Q: A phenylalanine sits on a helix at this target site, among leucines and prolines. The target is a glyoxalase/bleomycin resistance protein/dioxygenase superfamily protein from Nocardiopsis, and the binder is a nanobody.

Target sequence: MPESIFATHACLDSLVLYTTRAEECRDFYNALGLAFGEESDPVRDGPSRYTSRLPLGPVLEIRPAPDGHGASDLRLSLALDVTETDPPLSRGEHLLIDPDGRRVDVTVL

Starting nanobody: EVQLLESGGGLVQPGGSLRLSCAASGRTSGFDRMAWFRQAPGKERELVSEIDDDGPPNYADSVKGRFTISRDNSKNTLYLQMNSLKPEDTAVYYCNAISQRGIISFLYWGQGTLVTVSS

The predicted pose of the binder on its target:
Amino acid sequence: MPESIFATHACLDSLVLYTTRAEECRDFYNALGLAFGEESDPVRDGPSRYTSRLPLGPVLEIRPAPDGHGASDLRLSLALDVTETDPPLSRGEHLLIDPDGRRVDVTVL
Amino acid sequence: EVQLLESGGGLVQPGGSLRLSCAASGRTSGFDRMAWFRQAPGKERELVSEIDDDGPPNYADSVKGRFTISRDNSKNTLYLQMNSLKPEDTAVYYCNAISQRGIISFLYWGQGTLVTVSS
Repeated sequence: MPESIFATHACLDSLVLYTTRAEECRDFYNALGLAFGEESDPVRDGPSRYTSRLPLGPVLEIRPAPDGHGASDLRLSLALDVTETDPPLSRGEHLLIDPDGRRVDVTVL
Repeated sequence: EVQLLESGGGLVQPGGSLRLSCAASGRTSGFDRMAWFRQAPGKERELVSEIDDDGPPNYADSVKGRFTISRDNSKNTLYLQMNSLKPEDTAVYYCNAISQRGIISFLYWGQGTLVTVSS
């Protein structure tokens, strides 16, 4: 049975999370160890943006939502191979909610 | 492990009453918010009522005046008193809770209990 090996070559380069609560989201995901840092371009943009550069995954960006828009509506699933969460998370699955009400499912390996 | 277990569902005639209970077990210091959701066949899960530590309970418009949510913190138990039941209230009712530890919010769901309102 020939399965297309080429269907498995796609990579997700970046994902932007729009939010009305950017600093709270930064702190939430940093409590999970994602190490969001501020990216600033003070010449062009207004409010701060935060990025996390995952070792083998996309650049994640937390970006303030445009005027008149709400936070992005999506669910994230994260696999963590780290015990540096605050509070500490046990091995296994955890259902979390971020500051914008997004479902964030975490599997601690 | 935190677990939520609903009870009190069943078959009831229109105009009748039921009281749902949701017992929480496991290692928890308590919940910041508890709620009842319901899901009728073929419909999206919807919020029925919620209660947090600080404010009055909130109710969906379709149940106001008929349903009463309450909690007993000493028993870690959530209740829903359902009066004047209508066939439209037929659904699986789910207990839902949020526990905040630091800046992380944990979400818990029960398995559900079926309420059928039929003559």

How do they meet?

A: Every structure here is predicted, and every verdict on binding is computed from those structures rather than measured. The nanobody, numbered sequentially along its chain, uses CDR3. Its Ile103 lies against the target helix at Asp27, Phe28 and Ala31, while its Ile104 and Phe106 reach hydrophobic residues nearby. The backbones of its Ser105 and Leu107 hydrogen-bond to a target strand at Ile97 and Leu95, and its Ile98 also touches target Ile97. This design is the first reference for comparison.

Q: Is it true that Ile104Tyr would leave binding unaffected?

A: No, predicted binding rises sharply. Isoleucine touches target Phe28, Ala31, Pro87 and Leu96. Tyrosine gives up Phe28, adds Leu32 and Leu89, and hydrogen-bonds to the backbones of Ala31 and Pro87. Binder Ile103 also gains a contact with target Pro87. Tyrosine seems to fill the pocket between helix, loop and strand more completely. This variant becomes the reference.

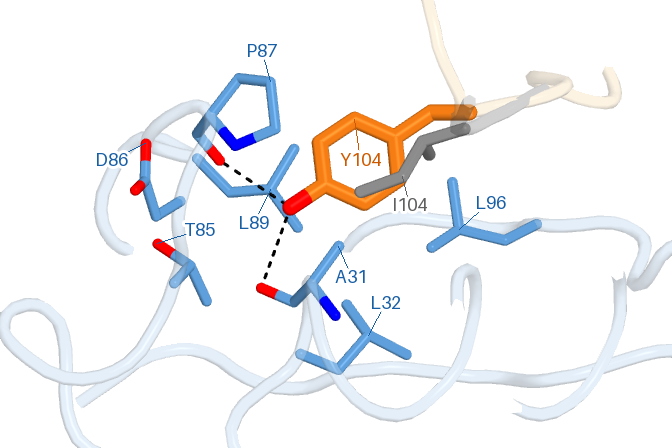
Ile104Tyr is shown with the old side chain gray, the new one orange, and target residues including Ala31, Leu32 and Pro87 blue. The close-ups each come from a single predicted structure, whose polar contacts are dashed; the text follows the consensus of the predictions, so the two can differ.

Q: Is Tyr104Phe likely to be harmful to binding?

A: No, it is predicted to be about neutral. Both hydrogen bonds go, and binder Ile103 loses target Ala31 and Pro87. However, the ring keeps its neighbours and adds target Phe28, Thr85 and Asp86, which suggests that wider packing can stand in for the hydroxyl. Tyr104 stays.

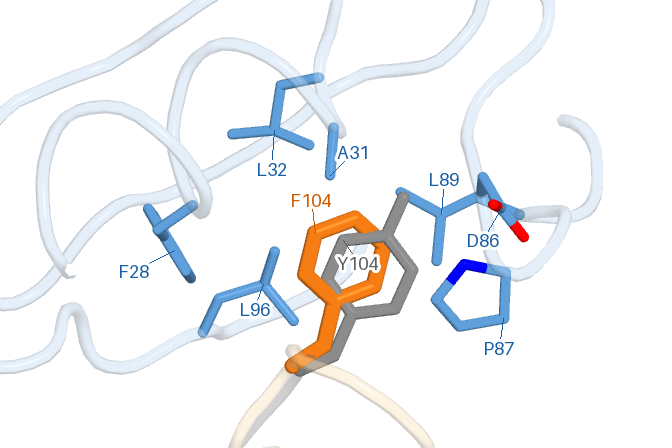
Tyr104Phe is shown among target Phe28, Ala31, Leu32 and Pro87.

Q: Does Ser105Arg make the binder stick better?

A: No, modelled binding stays roughly where it was. Arginine keeps the backbone hydrogen bond to target Ile97 and also rests against that residue. The bond needs no particular side chain, which may explain the tolerance. The reference keeps serine.

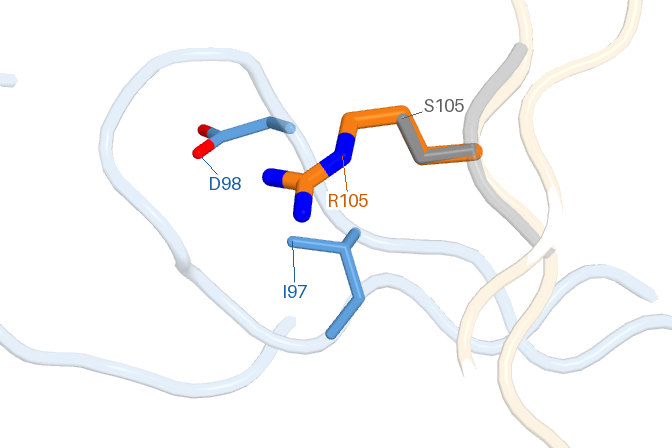
Ser105Arg appears beside target Ile97 and Asp98.

Q: Might the Phe106Tyr variant be expected to bind more poorly?

A: Yes, poorer binding is expected. Phenylalanine lies against target Leu89 and Leu96. Tyrosine keeps Leu96 and touches and hydrogen-bonds to target His94, but loses Leu89. The new polar contact apparently does not make up for the lost hydrophobic one.

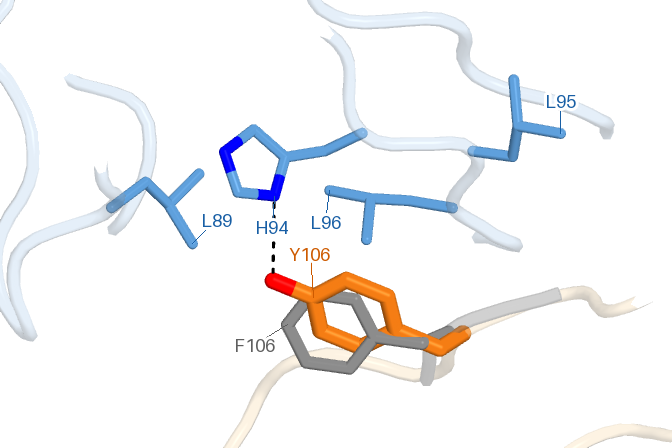
Phe106Tyr is drawn with target Leu89, His94 and Leu96.

Q: Suppose Ser105Ile/Phe106Glu were present. Would this become a poorer binder?

A: Yes, a far poorer one by prediction, with no reliable placement on the target and so no new contacts to read. Putting a carboxylate where a ring meets target Leu89 and Leu96 is a plausible cause, but this variant cannot separate the two substitutions.

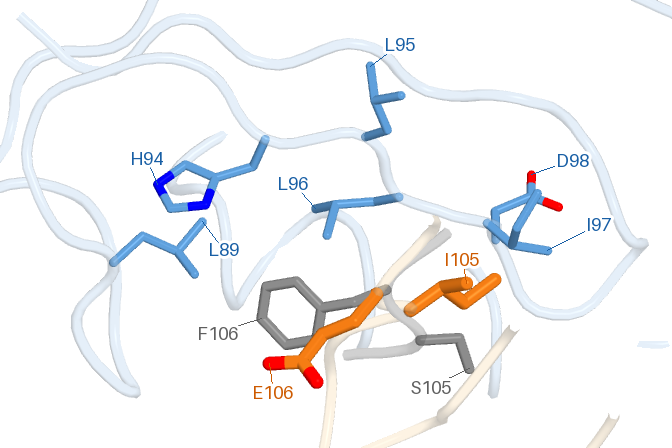
Ser105Ile/Phe106Glu is laid onto the reference pose near target Leu89, Leu96 and Ile97.

Q: Is it true that Ile103Thr/Tyr104Arg would leave binding unaffected?

A: No, computed binding drops steeply, and the bound arrangement becomes uncertain. Threonine offers the target helix less hydrophobic surface than isoleucine, and arginine would bring a charge among target Leu32, Leu89 and Leu96. Either or both could be responsible.

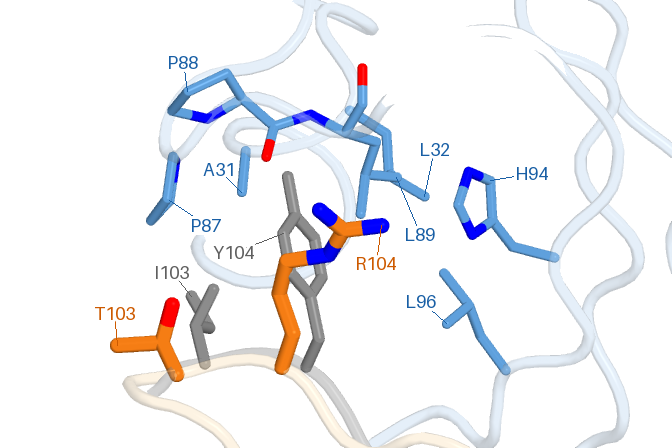
Ile103Thr/Tyr104Arg is overlaid on the reference pose beside target Ala31, Leu32, Pro87 and Leu89.

Q: Is Tyr104Leu/Ser105Thr likely to harm binding?

A: No, the pair is predicted to be about neutral. Leucine loses tyrosine's hydrogen bonds and target Leu89, but keeps Ala31, Leu32, Pro87 and Leu96 and adds Phe28. Threonine holds the backbone bond to target Ile97 and leans on that residue. Target Pro87 now meets binder Arg101 and loses binder Ile103. The pocket seems not to require a ring, at least in this pairing. The reference is unchanged.

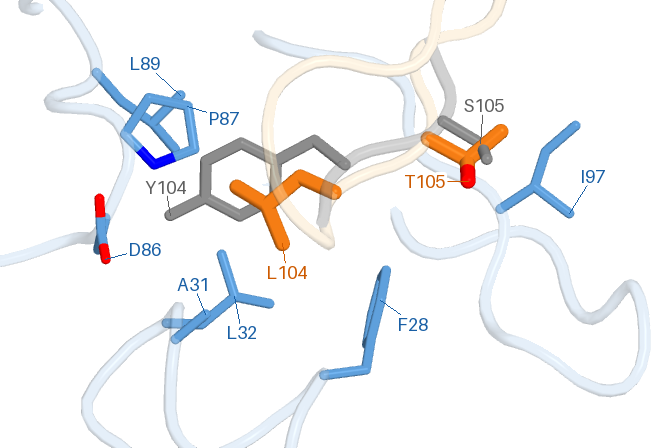
Tyr104Leu/Ser105Thr is shown with target Phe28, Leu32, Pro87 and Ile97.

Q: Does Ser105Thr alone make the binder hold on better?

A: No, predicted binding is much the same, so serine stays. The backbone bond persists, and the added contact with target Ile97 brings no evident gain, as with arginine. That makes it less likely that threonine hides a large cost of leucine in the previous variant.

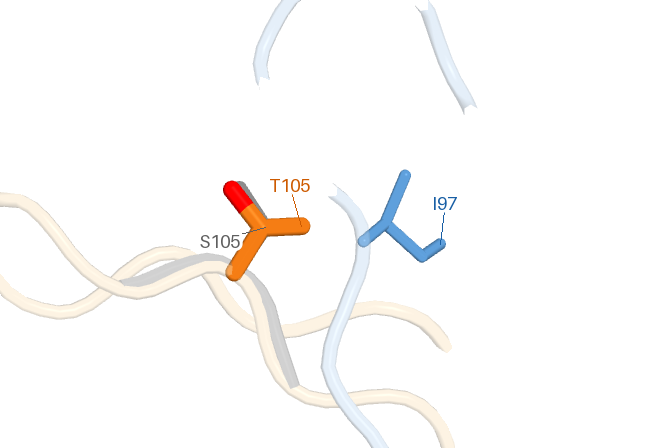
Ser105Thr appears next to target Ile97.

Q: Might the Phe106Asn/Leu107Asp variant be expected to bind more poorly?

A: Yes, much poorer binding is expected, and no trustworthy complex emerges. In the reference, binder Phe106 covers target Leu89 and Leu96, while binder Leu107 lies on target Leu95 and Ile97. Two short polar side chains would probably leave much of that hydrophobic surface uncovered, though each substitution's share of the loss is unknown.

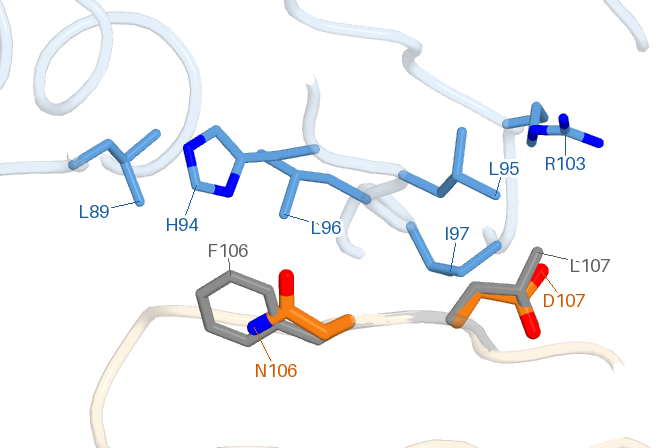
Phe106Asn/Leu107Asp is placed on the reference pose near target Leu89, Leu95, Leu96, Ile97 and Arg103.

Q: Suppose Tyr104Val were present. Would the nanobody become a poorer binder?

A: Yes, it is modelled as a poorer one. Valine touches target Phe28, Pro87 and Leu96, but loses Ala31, Leu32, Leu89 and both hydrogen bonds. Target Pro87 also trades binder Ile103 for binder Phe106. Like the starting isoleucine, valine branches close to the backbone and misses target Leu32, so it probably reaches too little of the pocket.

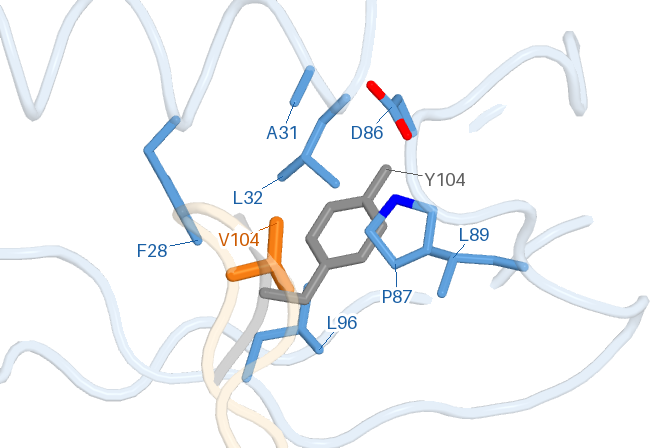
Tyr104Val is drawn among target Phe28, Ala31, Leu32, Pro87 and Leu96.

Q: Is it true that Ile103Lys/Ser105Trp would leave binding as it is?

A: No, predicted binding falls a long way, and the nanobody's position is too uncertain for contacts to be read. Lysine would put a charge where isoleucine meets target Phe28, Ala31 and Pro87, albeit with Asp27 nearby. Tryptophan would add considerable bulk beside target Ile97. Neither substitution can be singled out.

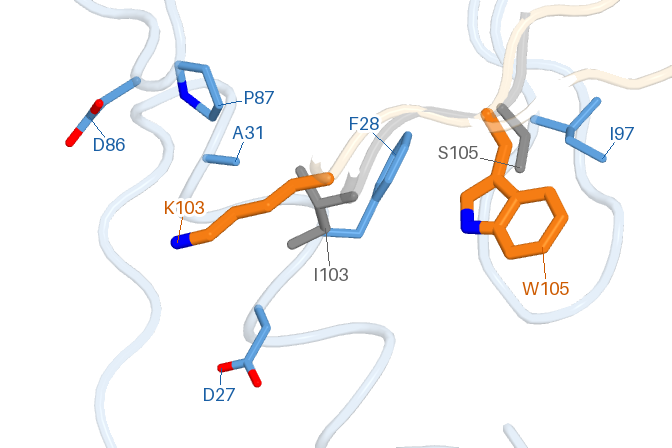
Ile103Lys/Ser105Trp is shown with target Asp27, Phe28, Ala31, Pro87 and Ile97.

Q: Is Tyr104Asn likely to be harmful?

A: Yes, it is predicted to be very harmful, leaving no dependable bound structure. Asparagine can form hydrogen bonds, but it is probably too short to reach the target backbone as tyrosine does, and too polar for the leucines lining the pocket. Since this is a single substitution, it points to binder position 104 as an anchor of the interface.

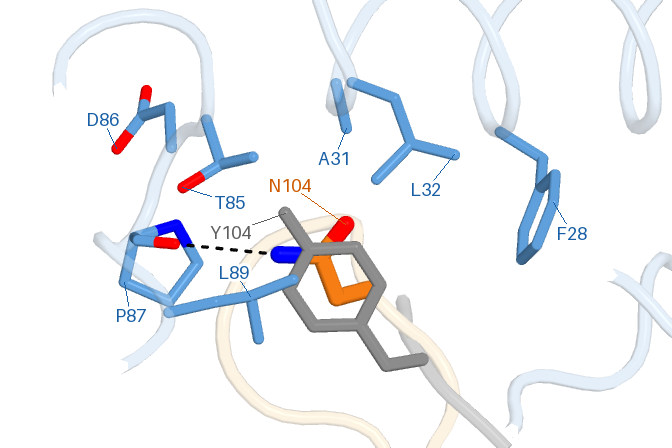
Tyr104Asn appears among target Phe28, Ala31, Leu32, Pro87 and Leu89.

Q: Does Leu107Ser make the binder stick better to the target?

A: No, it makes computed binding far worse. The contacts do not explain this: serine keeps the backbone bond to target Leu95 and still touches Leu95 and Ile97, and binder Ser105 even gains a contact with target Ile97. One possibility is that so small a side chain covers much less of the strand while touching the same residues.

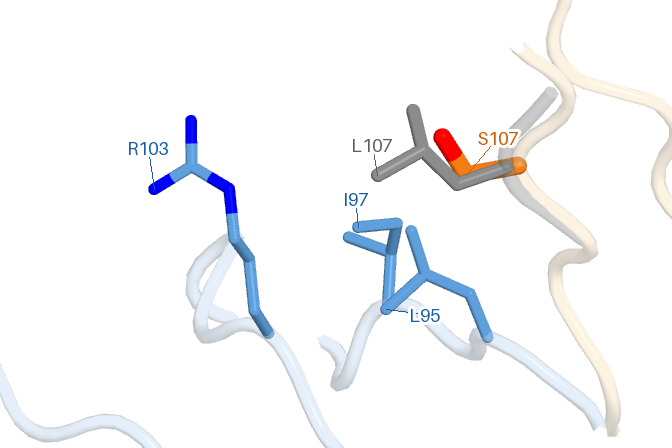
Leu107Ser is shown beside target Leu95, Ile97 and Arg103.

Q: Might Phe106Asp be expected to weaken binding?

A: Yes, far weaker binding is expected, and the prediction settles on no credible placement. Aspartate removes the ring from target Leu89 and Leu96 and offers them a charge that is costly to take out of water. This supports the suspicion that losing Phe106 contributes to the drops in the pairs containing Phe106Glu and Phe106Asn, without proving it.

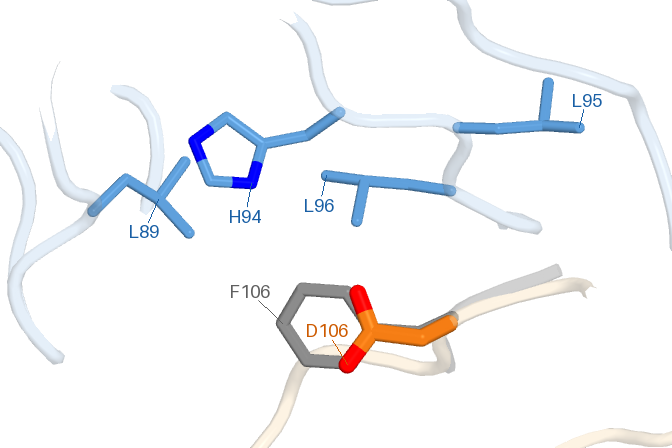
Phe106Asp is drawn near target Leu89, His94, Leu95 and Leu96.

Q: Suppose the binder carried Phe106Trp. Would it become a poorer binder?

A: No, it is predicted to be about as good as before. Tryptophan keeps target Leu89 and Leu96, and both touches and hydrogen-bonds to His94. Tyrosine at this position also bonds to His94, but loses Leu89 and fares worse. Together they suggest that covering both leucines matters more than engaging the histidine. The reference keeps Phe106.

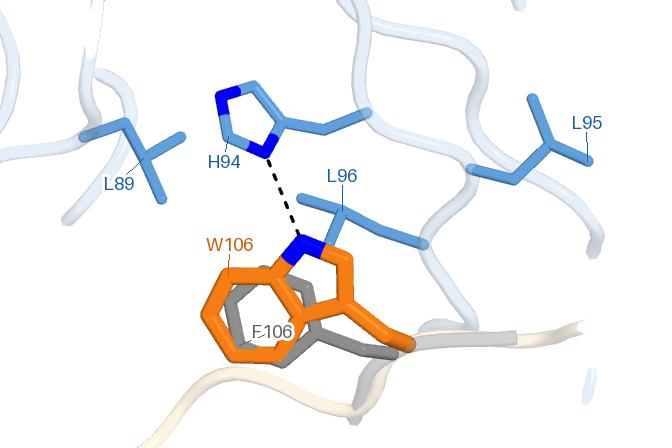
Phe106Trp is shown against target Leu89, His94 and Leu96.

Q: Is it true that Tyr104Trp would make no difference to binding?

A: No, modelled binding drops. Tryptophan retains all of tyrosine's packing partners, adds target Phe28 and keeps a hydrogen bond to the Pro87 backbone, but loses the one to Ala31. That loss is an incomplete explanation, because phenylalanine does without both bonds at no evident cost. The double ring may simply be too bulky to sit comfortably in this pocket.

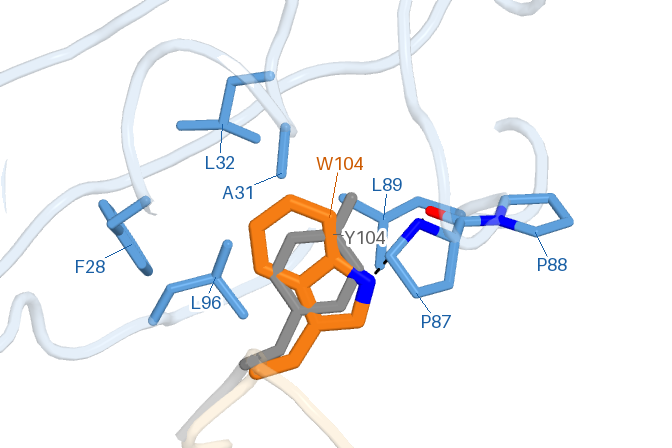
Tyr104Trp appears among target Phe28, Ala31, Leu32, Pro87, Leu89 and Leu96.

Q: Is Ser105Lys/Leu107Glu likely to be harmful to binding?

A: No, it is predicted to be strongly beneficial, and this variant becomes the reference. Glutamate keeps leucine's backbone bond to target Leu95 and its contacts with Leu95 and Ile97, and adds a salt bridge to target Arg103. Lysine keeps serine's backbone bond to target Ile97 and now lies against that residue.

Glutamate seems long enough to cover the strand with its methylene groups while carrying its charge out to the arginine. The salt bridge is a tempting explanation, since arginine and threonine at binder position 105 make the same contacts as lysine without a gain. However, neither substitution appears alone, so the credit belongs to the pair.

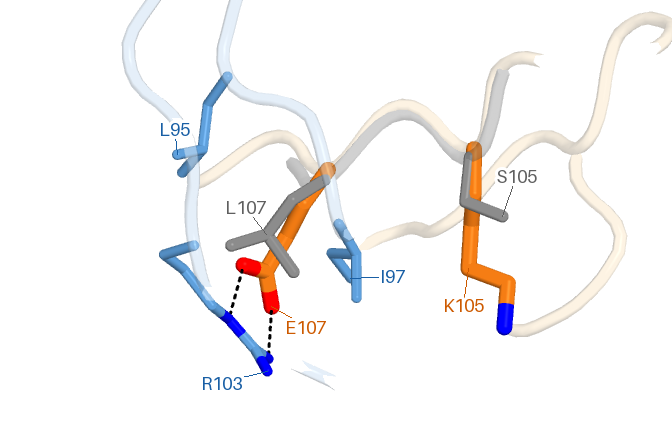
Ser105Lys/Leu107Glu is shown with target Leu95, Ile97 and Arg103.

Q: Which design comes out best overall?

A: The one carrying Ile104Tyr/Ser105Lys/Leu107Glu. It is predicted to bind far better than the starting nanobody, and its interface is modelled with confidence.

Final nanobody: EVQLLESGGGLVQPGGSLRLSCAASGRTSGFDRMAWFRQAPGKERELVSEIDDDGPPNYADSVKGRFTISRDNSKNTLYLQMNSLKPEDTAVYYCNAISQRGIYKFEYWGQGTLVTVSS

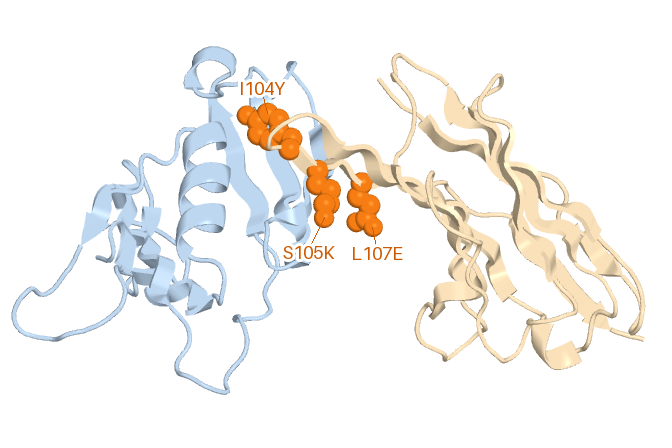
The whole final complex is shown with the target pale blue, the binder pale orange, and binder Tyr104, Lys105 and Glu107 as orange spheres.

Q: What does this target want from a binder?

A: The predictions favor a CDR3 whose backbone, at positions 105 and 107, pairs with the target strand at Ile97 and Leu95, while positions 104 and 106 supply hydrophobic anchors.

At binder position 104 they favor a largely nonpolar side chain that reaches target Leu32 without being oversized. Tyrosine does this and bonds to the target backbone; phenylalanine does about as well, as does leucine alongside Thr105. Isoleucine, valine, tryptophan and asparagine all fare worse. At position 106 they favor a ring that covers both target Leu89 and Leu96, meaning phenylalanine or tryptophan. Tyrosine is less suitable there, and aspartate much less.

Binder position 105 tolerates serine, threonine or arginine, and the best predicted combination has lysine there with glutamate at 107, which lies along the strand and reaches target Arg103. Serine at 107 is strongly disfavored. Keeping binder Ile103 against the target helix is prudent, although its replacements appear only in pairs. Above all, the predictions argue against putting short polar or charged side chains in place of the anchors at 104 and 106.